Researcher: The binder covers a largely hydrophobic patch of strands, helices and loops near the two ends of the target's chain. That target is a HAD-superfamily hydrolase (subfamily IA, variant 3) from Cyanophyceae, and the binder is a nanobody, numbered sequentially rather than by an antibody scheme.

Target: MTAGLLFDMDGVIVDSEPIHARAGAIALQRCHLSLDLAPISLQFKGRTDRDMFEYLVQHQTDTPPAEQPLLVQRLIEEKAKAFGELLAEVPLVPGVLEFLAASRQRFSALAVTTSAIRRDQAQIFQRFDLHRWFDAVITAEDIQRAKPDPEPYLKTAAAVGLDPALCWVIEDSTHGIRAAKGAGCFAVGLTTAFTAEELRHAGADVVVDSFAELAALLFARASRSDNLPV

Starting nanobody: QVQLVESGGGLVQPGGSLRLSCAASGIIGDIAFGGWYRQAPGKQRELVARSIGEDDTKYADSVKGRFTISRDNDKSTVYLQMNSLKPEDTAVYYCNILLLDRRTGEIIYSWGQGTQVTVSS

Computed backbone of the complex, before any changes:
Amino acid sequence: MTAGLLFDMDGVIVDSEPIHARAGAIALQRCHLSLDLAPISLQFKGRTDRDMFEYLVQHQTDTPPAEQPLLVQRLIEEKAKAFGELLAEVPLVPGVLEFLAASRQRFSALAVTTSAIRRDQAQIFQRFDLHRWFDAVITAEDIQRAKPDPEPYLKTAAAVGLDPALCWVIEDSTHGIRAAKGAGCFAVGLTTAFTAEELRHAGADVVVDSFAELAALLFARASRSDNLPV
Amino acid sequence: QVQLVESGGGLVQPGGSLRLSCAASGIIGDIAFGGWYRQAPGKQRELVARSIGEDDTKYADSVKGRFTISRDNDKSTVYLQMNSLKPEDTAVYYCNILLLDRRTGEIIYSWGQGTQVTVSS
Repeated sequence: MTAGLLFDMDGVIVDSEPIHARAGAIALQRCHLSLDLAPISLQFKGRTDRDMFEYLVQHQTDTPPAEQPLLVQRLIEEKAKAFGELLAEVPLVPGVLEFLAASRQRFSALAVTTSAIRRDQAQIFQRFDLHRWFDAVITAEDIQRAKPDPEPYLKTAAAVGLDPALCWVIEDSTHGIRAAKGAGCFAVGLTTAFTAEELRHAGADVVVDSFAELAALLFARASRSDNLPV
Repeated sequence: QVQLVESGGGLVQPGGSLRLSCAASGIIGDIAFGGWYRQAPGKQRELVARSIGEDDTKYADSVKGRFTISRDNDKSTVYLQMNSLKPEDTAVYYCNILLLDRRTGEIIYSWGQGTQVTVSS
């Protein structure tokens, strides 16, 4: 039987937003920009670093248009270096490994769909030995249109040979939920970054606060007629 | 791919009732999720009712108090009881089931092909 689980990485597998914020601040400092990412951080949650830095450079600096592409590229590179320096501080989301173990035996495909660059994704996977769980990984380099466009989830479903309508997506961002619903997937909202109301408003089919809650919904014995309540 | 067998659709007068059922043919399993969706001509498919886990149910505002979703795990079947039907309930209704197969432990996730419900005005 065919059913897929497609995981976002940041805020779903790893609790990485504070580290991305610190790496972004270091990149700005190294590029001699006195700017604060905090006002726009949620606006770009689930989007790529390129989208965020293009917006920042265009709207919050006096950088001449001809110089903007090179500054954006340098910011991306400096953030990637800083993220790697901080990698040891990135924790797993509680319960994710237990959930992956339960899911691997029950779903035909597990995959990752991340707006992160491949360098960051690969470092996280190496640190936590995550490659063993997943059949495919789609990163920022694999797409032309980032979340909330459905392309990232469409490509991920295609990479595992599944109809998107047979895939469940686990996401923590409003952009990611919209991408999943636009692809025709079932969307699970995880409340690591946004409130349940924000995730439902974005279109989440179910919202949970933890992987333990999601496992209870998916894998608990549901046959009440065969097993009376204890 | 597992076939879902939908039944219970048809033509009914306003104020009438229908009971839709949806079963995973040939599978004995624990239903983790059951959902009913509908699509009227020219509109997007929308959730009507869903049941997940043991006691978690949700309904679209437009059907709340009139429709009831239920499950029978002995029959691996999801139901939608539709009462006080209105012309605006006219649509193709699709079921969607996620179940844990008792024999294999594998997840089975599938959609029905749809059943027409028509409420004459």

Modeller: All structures and outcomes here are computed, with binding predicted from a model's rating of the interface and never measured.

Researcher: The first round is G53->S in CDR2, where the glycine grazes the target's L217. What happens?

Modeller: It is predicted to impair binding severely, and no reliable pose emerges. There may be no room for a side chain, or the loop may need glycine's flexibility.

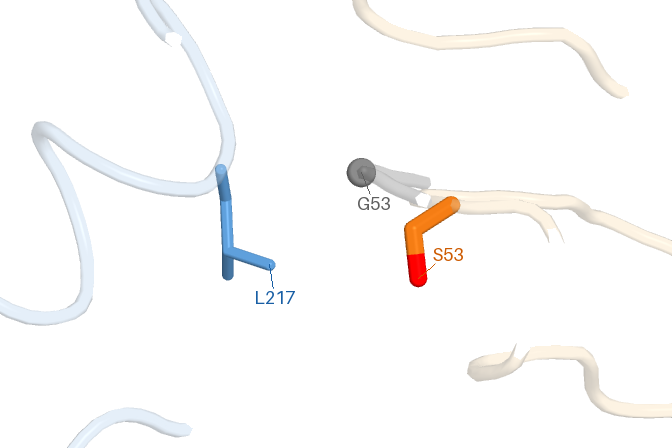
G53->S overlaid on the earlier pose near target L217, with the old side chain gray, the new one orange and target residues blue. Throughout, dashed lines are the polar contacts of just the one model drawn; the text goes by what most predictions agree on, which may be fewer bonds.

Researcher: What about G53->M + Y109->V? In CDR3, Y109 lies against the target's L166 and W168 and hydrogen-bonds to the latter.

Modeller: The pair comes out far behind in the prediction. The binder shifts, with M53 on target A220 and V109 on A3 and L166. Losing glycine or the tyrosine's hold on W168 could each be responsible.

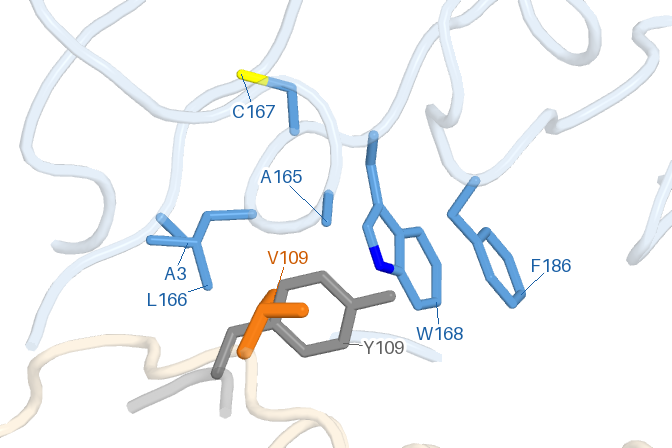
Y109->V with target A3, L166 and W168.

Researcher: And D101->S, at a CDR3 position with no stable target contact?

Modeller: Predicted affinity is higher, so this becomes the current lead. Serine makes no stable contact either, leaving the gain unexplained by the interface.

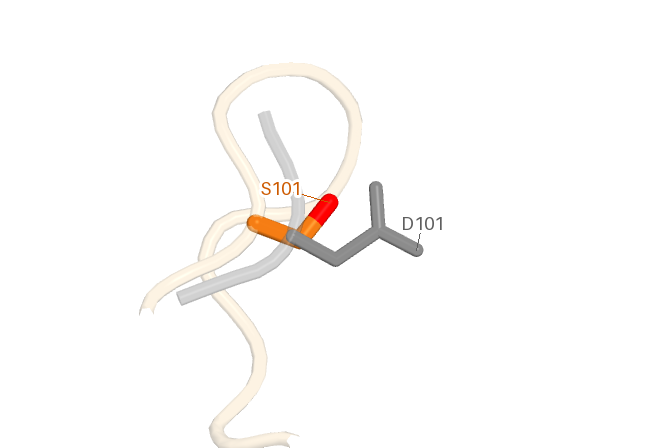
D101->S, with no target residue close enough to draw.

Researcher: How does Y109->N fare, replacing the ring that rests on target L166 and W168?

Modeller: It is far inferior by the score, with no dependable pose. In this design, asparagine apparently cannot stand in for the ring.

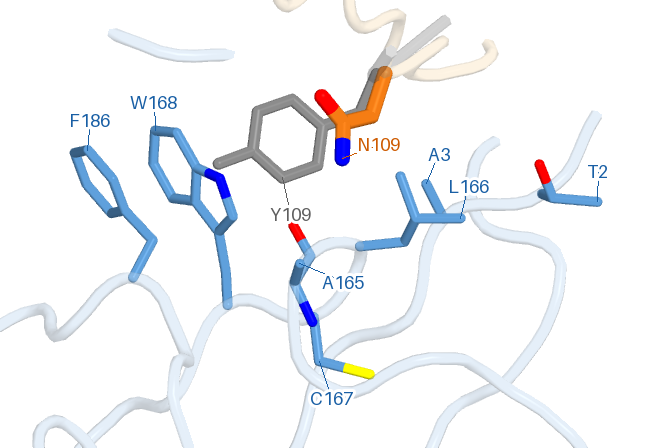
Y109->N overlaid on the earlier pose near target L166 and W168.

Researcher: And Y109->L, at that same site?

Modeller: Predicted affinity is much lower. Leucine keeps target L166 but loses both the packing and the hydrogen bond with W168, so hydrophobicity alone seems insufficient.

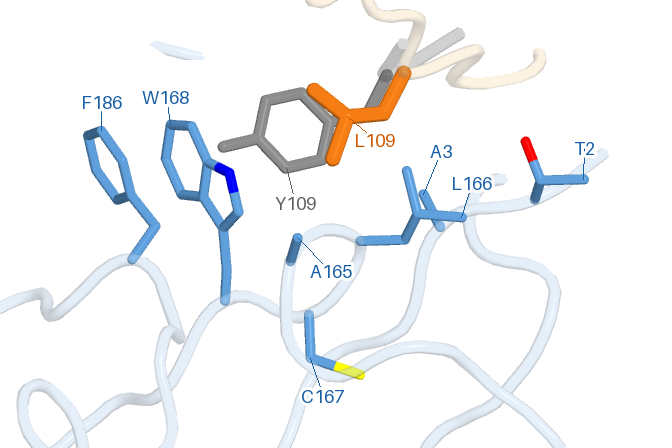
Y109->L with target L166 and W168.

Researcher: Next is E106->R + I108->Y in CDR3. The glutamate rests on the target's M1, which the isoleucine only brushes.

Modeller: Together they are predicted to improve binding, and both are carried forward. The pose moves: Y108 settles on M1, the new arginine skims the target's Q105 and R106, and binder L98 leaves target L218. The tyrosine's broader surface may help, but neither change is tested alone.

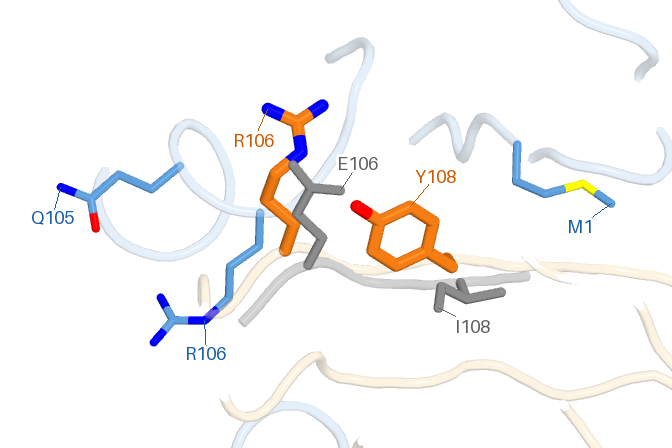
E106->R + I108->Y with target M1, Q105 and R106.

Researcher: What of D30->S + D56->T? D30 in CDR1 lightly touches target R221 and A222, while D56 in CDR2 has no lasting contact.

Modeller: This comes out far behind in the prediction. S30 just reaches target S223, and T56 finds no partner. The binder shifts, losing I52's packing and Y109's hydrogen bond with target W168, which may account for the drop.

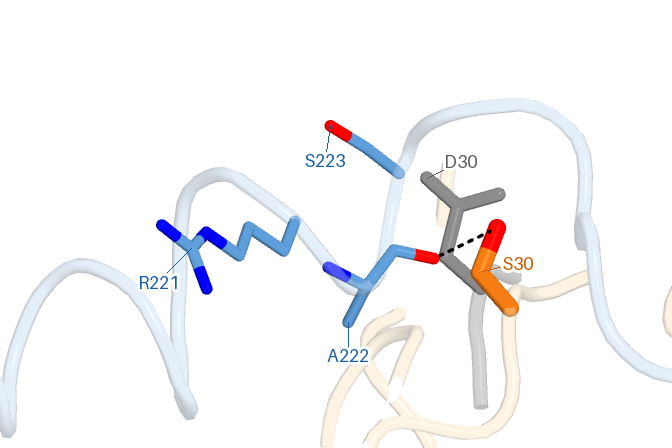
D30->S with target R221, A222 and S223.

Researcher: Then A32->M + D55->G? A32 in CDR1 sits against target L218, and D55 in CDR2 holds nothing steadily.

Modeller: That variant is inferior by the score. M32 still meets L218 and G55 gains no contact, while binder Y108 comes off target M1. Extra bulk or a looser CDR2 might disturb the fit.

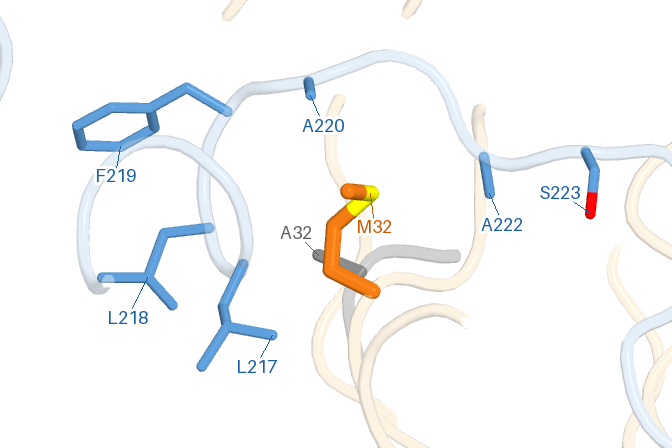
A32->M with target L217, L218 and F219.

Researcher: Does E54->D matter? This CDR2 glutamate has no stable partner in the current lead.

Modeller: Predicted affinity is about the same, so the glutamate stays. The pose shifts, but aspartate keeps the charge and likewise finds no partner.

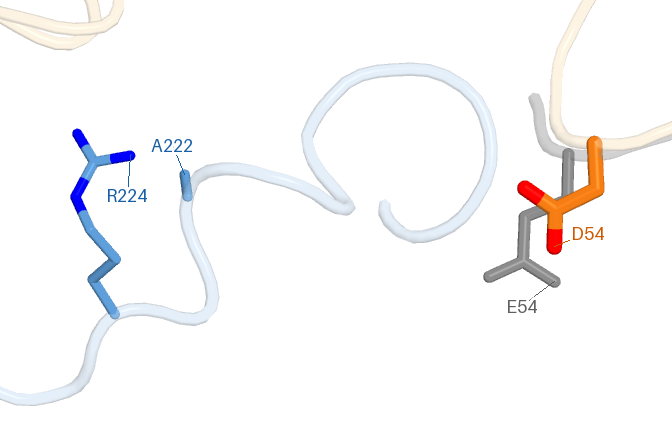
E54->D with target A222 and R224.

Researcher: How about I31->F in CDR1 + T57->P in CDR2? Neither original residue consistently touches the target.

Modeller: They are predicted to impair binding greatly, leaving no trustworthy pose. The contacts don't explain it, though a bulky ring or a rigid proline could reshape a loop.

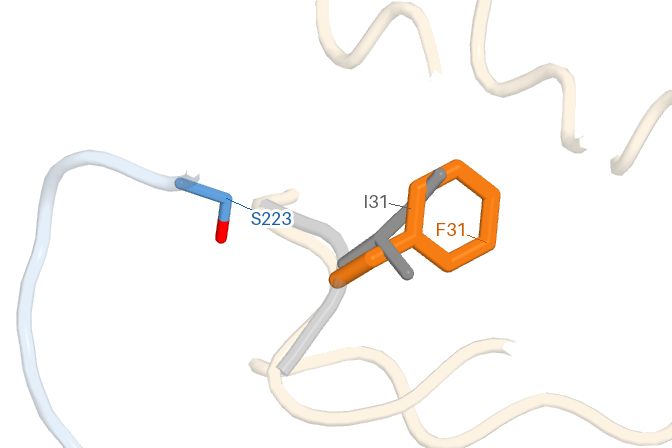
I31->F overlaid on the earlier pose near target S223.

Researcher: Now D30->Q + L100->M. D30 grazes target R221 and A222, and L100 in CDR3 leans on F219.

Modeller: The pair comes out level in the prediction and is not kept. Q30 lies against R221 and A222 and hydrogen-bonds to the backbone of target A220 and A222, while M100 keeps F219. Added contacts need not raise predicted affinity.

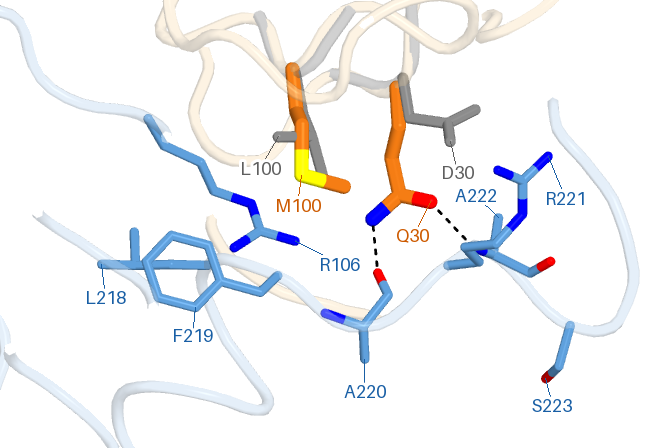
D30->Q + L100->M with target F219, A220, R221 and A222.

Researcher: What does F33->N do? This CDR1 ring nestles against target W168 and F186.

Modeller: Predicted affinity is far lower, and no convincing pose forms. A small polar amide is probably a poor match for two aromatic partners.

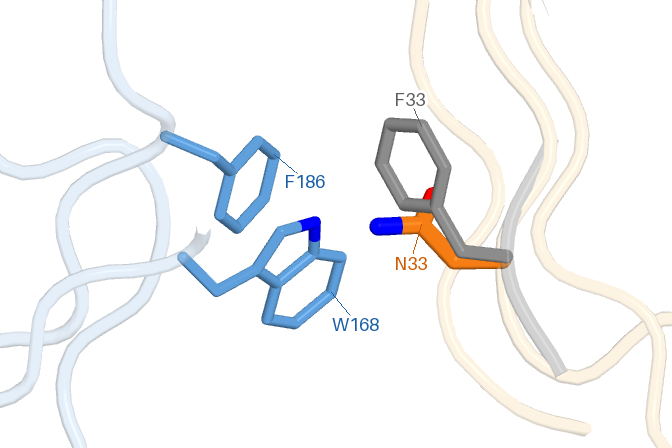
F33->N overlaid on the earlier pose near target W168 and F186.

Researcher: And L100->M + Y109->N? The leucine touches target F219, and the tyrosine holds L166 and W168.

Modeller: This combination is superior by the score and becomes the current lead. M100 stays on F219, while N109 contacts target A3 and L166 and hydrogen-bonds to L166's backbone. In the framework, R71 gains backbone hydrogen bonds with target D226, and W111 packs against A165. The binder also gives up A32's packing on L218, Y108's on M1, and G105's hydrogen bond to target R106.

Y109->N fared badly before positions 106 and 108 changed, and L100->M showed no gain alongside D30->Q. The benefit therefore seems to depend on context, and neither change earns sole credit.

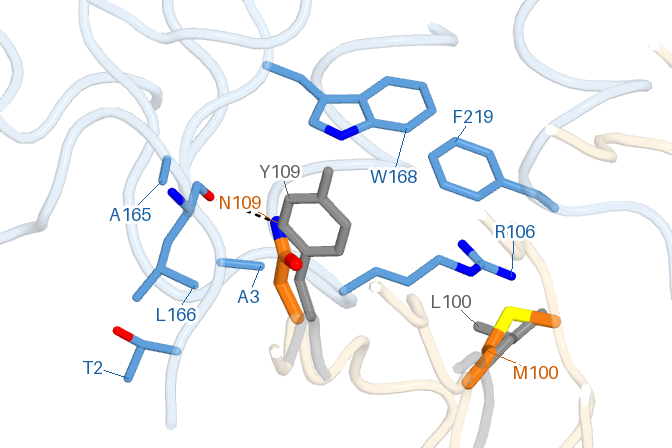
L100->M + Y109->N with target A3, L166, W168 and F219.

Researcher: What about A32->L + R102->L? A32 now skims target L217 and L218, and R102 in CDR3 sits near the like-charged target R221.

Modeller: The pair is far inferior by the score, without a reliable pose. Any relief from repulsion seems outweighed. Crowding at 32 would fit the methionine result, but both rounds include a second change.

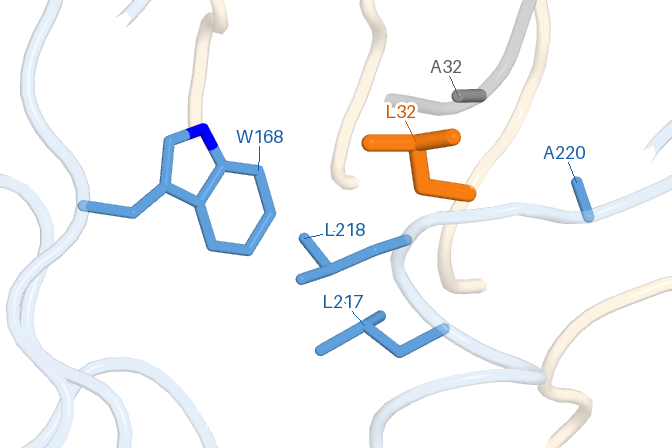
A32->L with target W168, L217 and L218.

Researcher: And I107->R? This CDR3 isoleucine lies against target R106, F107 and F219, with a backbone-to-backbone hydrogen bond to R106.

Modeller: It is predicted to impair binding heavily, and no pose is credible. It likely forces a positive charge into a hydrophobic spot beside the target's own arginine.

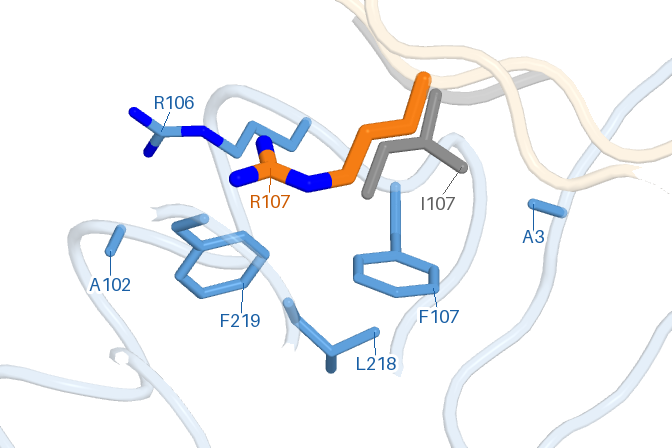
I107->R overlaid on the earlier pose near target R106, F107 and F219.

Researcher: How does F33->L + N109->D do? F33 rests on target W168 and F186, while N109 touches A3 and bonds to L166's backbone.

Modeller: Predicted affinity falls steeply, with no dependable pose. Leucine lacks the aromatic face, and aspartate adds charge while losing the amide's hydrogen-bond donor. Either could be the cause.

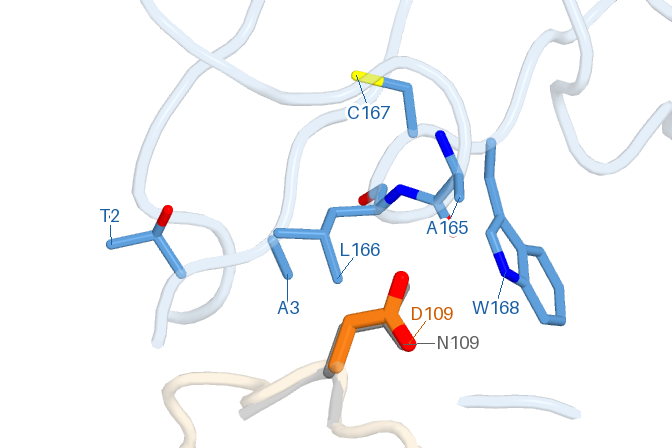
N109->D overlaid on the earlier pose near target A3, L166 and W168.

Researcher: And G53->I, where the glycine just brushes target L217?

Modeller: It comes out far behind in the prediction. Isoleucine makes no stable contact, and the binder loses I52's packing on target W168, E54's hydrogen bond to S223 and R71's backbone pairing with D226. As with serine and methionine, a side chain here may distort CDR2.

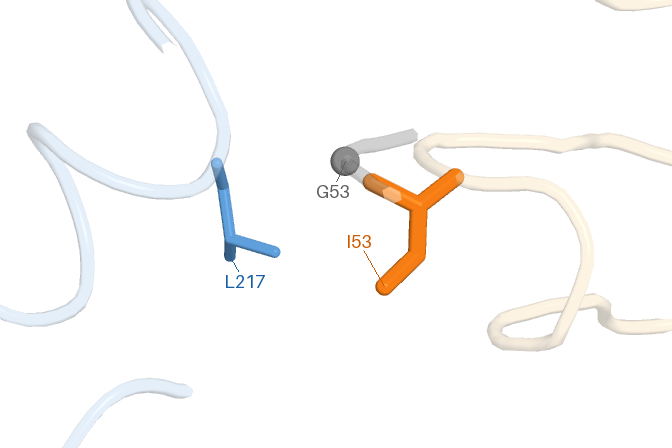
G53->I with target L217.

Researcher: Which design is best overall?

Modeller: The one carrying L100->M + D101->S + E106->R + I108->Y + Y109->N. It is far superior to the start by the score, and its modelled interface is confident.

Final nanobody: QVQLVESGGGLVQPGGSLRLSCAASGIIGDIAFGGWYRQAPGKQRELVARSIGEDDTKYADSVKGRFTISRDNDKSTVYLQMNSLKPEDTAVYYCNILLMSRRTGRIYNSWGQGTQVTVSS

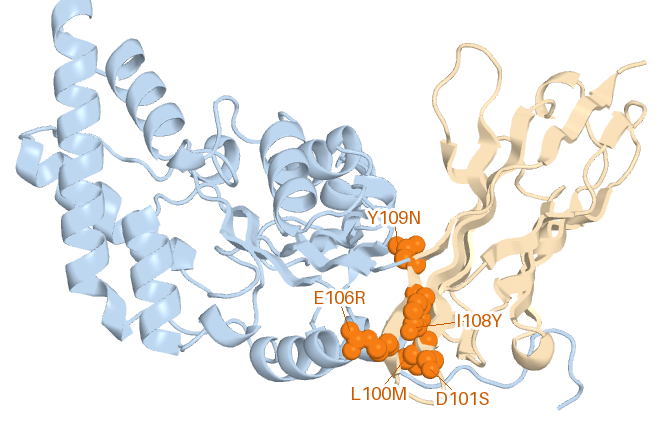
The final complex, target pale blue and binder pale orange, with side chains that differ from the start as orange spheres.

Researcher: So what does this target want from a binder?

Modeller: The predictions favor hydrophobic cover centred on target W168. That means an aromatic F33 against W168 and F186, aliphatic I52 against W168, V206 and L217, and L98 beside W168. They also favor I107 against target R106, F107 and F219, with leucine or methionine at 100 on F219.

Around that core, the best model has polar anchors: D30 forms a salt bridge with target R221, R50 and W111 bond to the backbone of D205 and A165, and framework residues 70 to 74 hold S225 and D226. Position 109 suits tyrosine reaching W168 or, only in the final context, asparagine bonding to L166's backbone.

The predictions argue against replacing G53, losing the ring at 33 or putting arginine at 107, and less certainly against bulk at 32 or a charge at 109.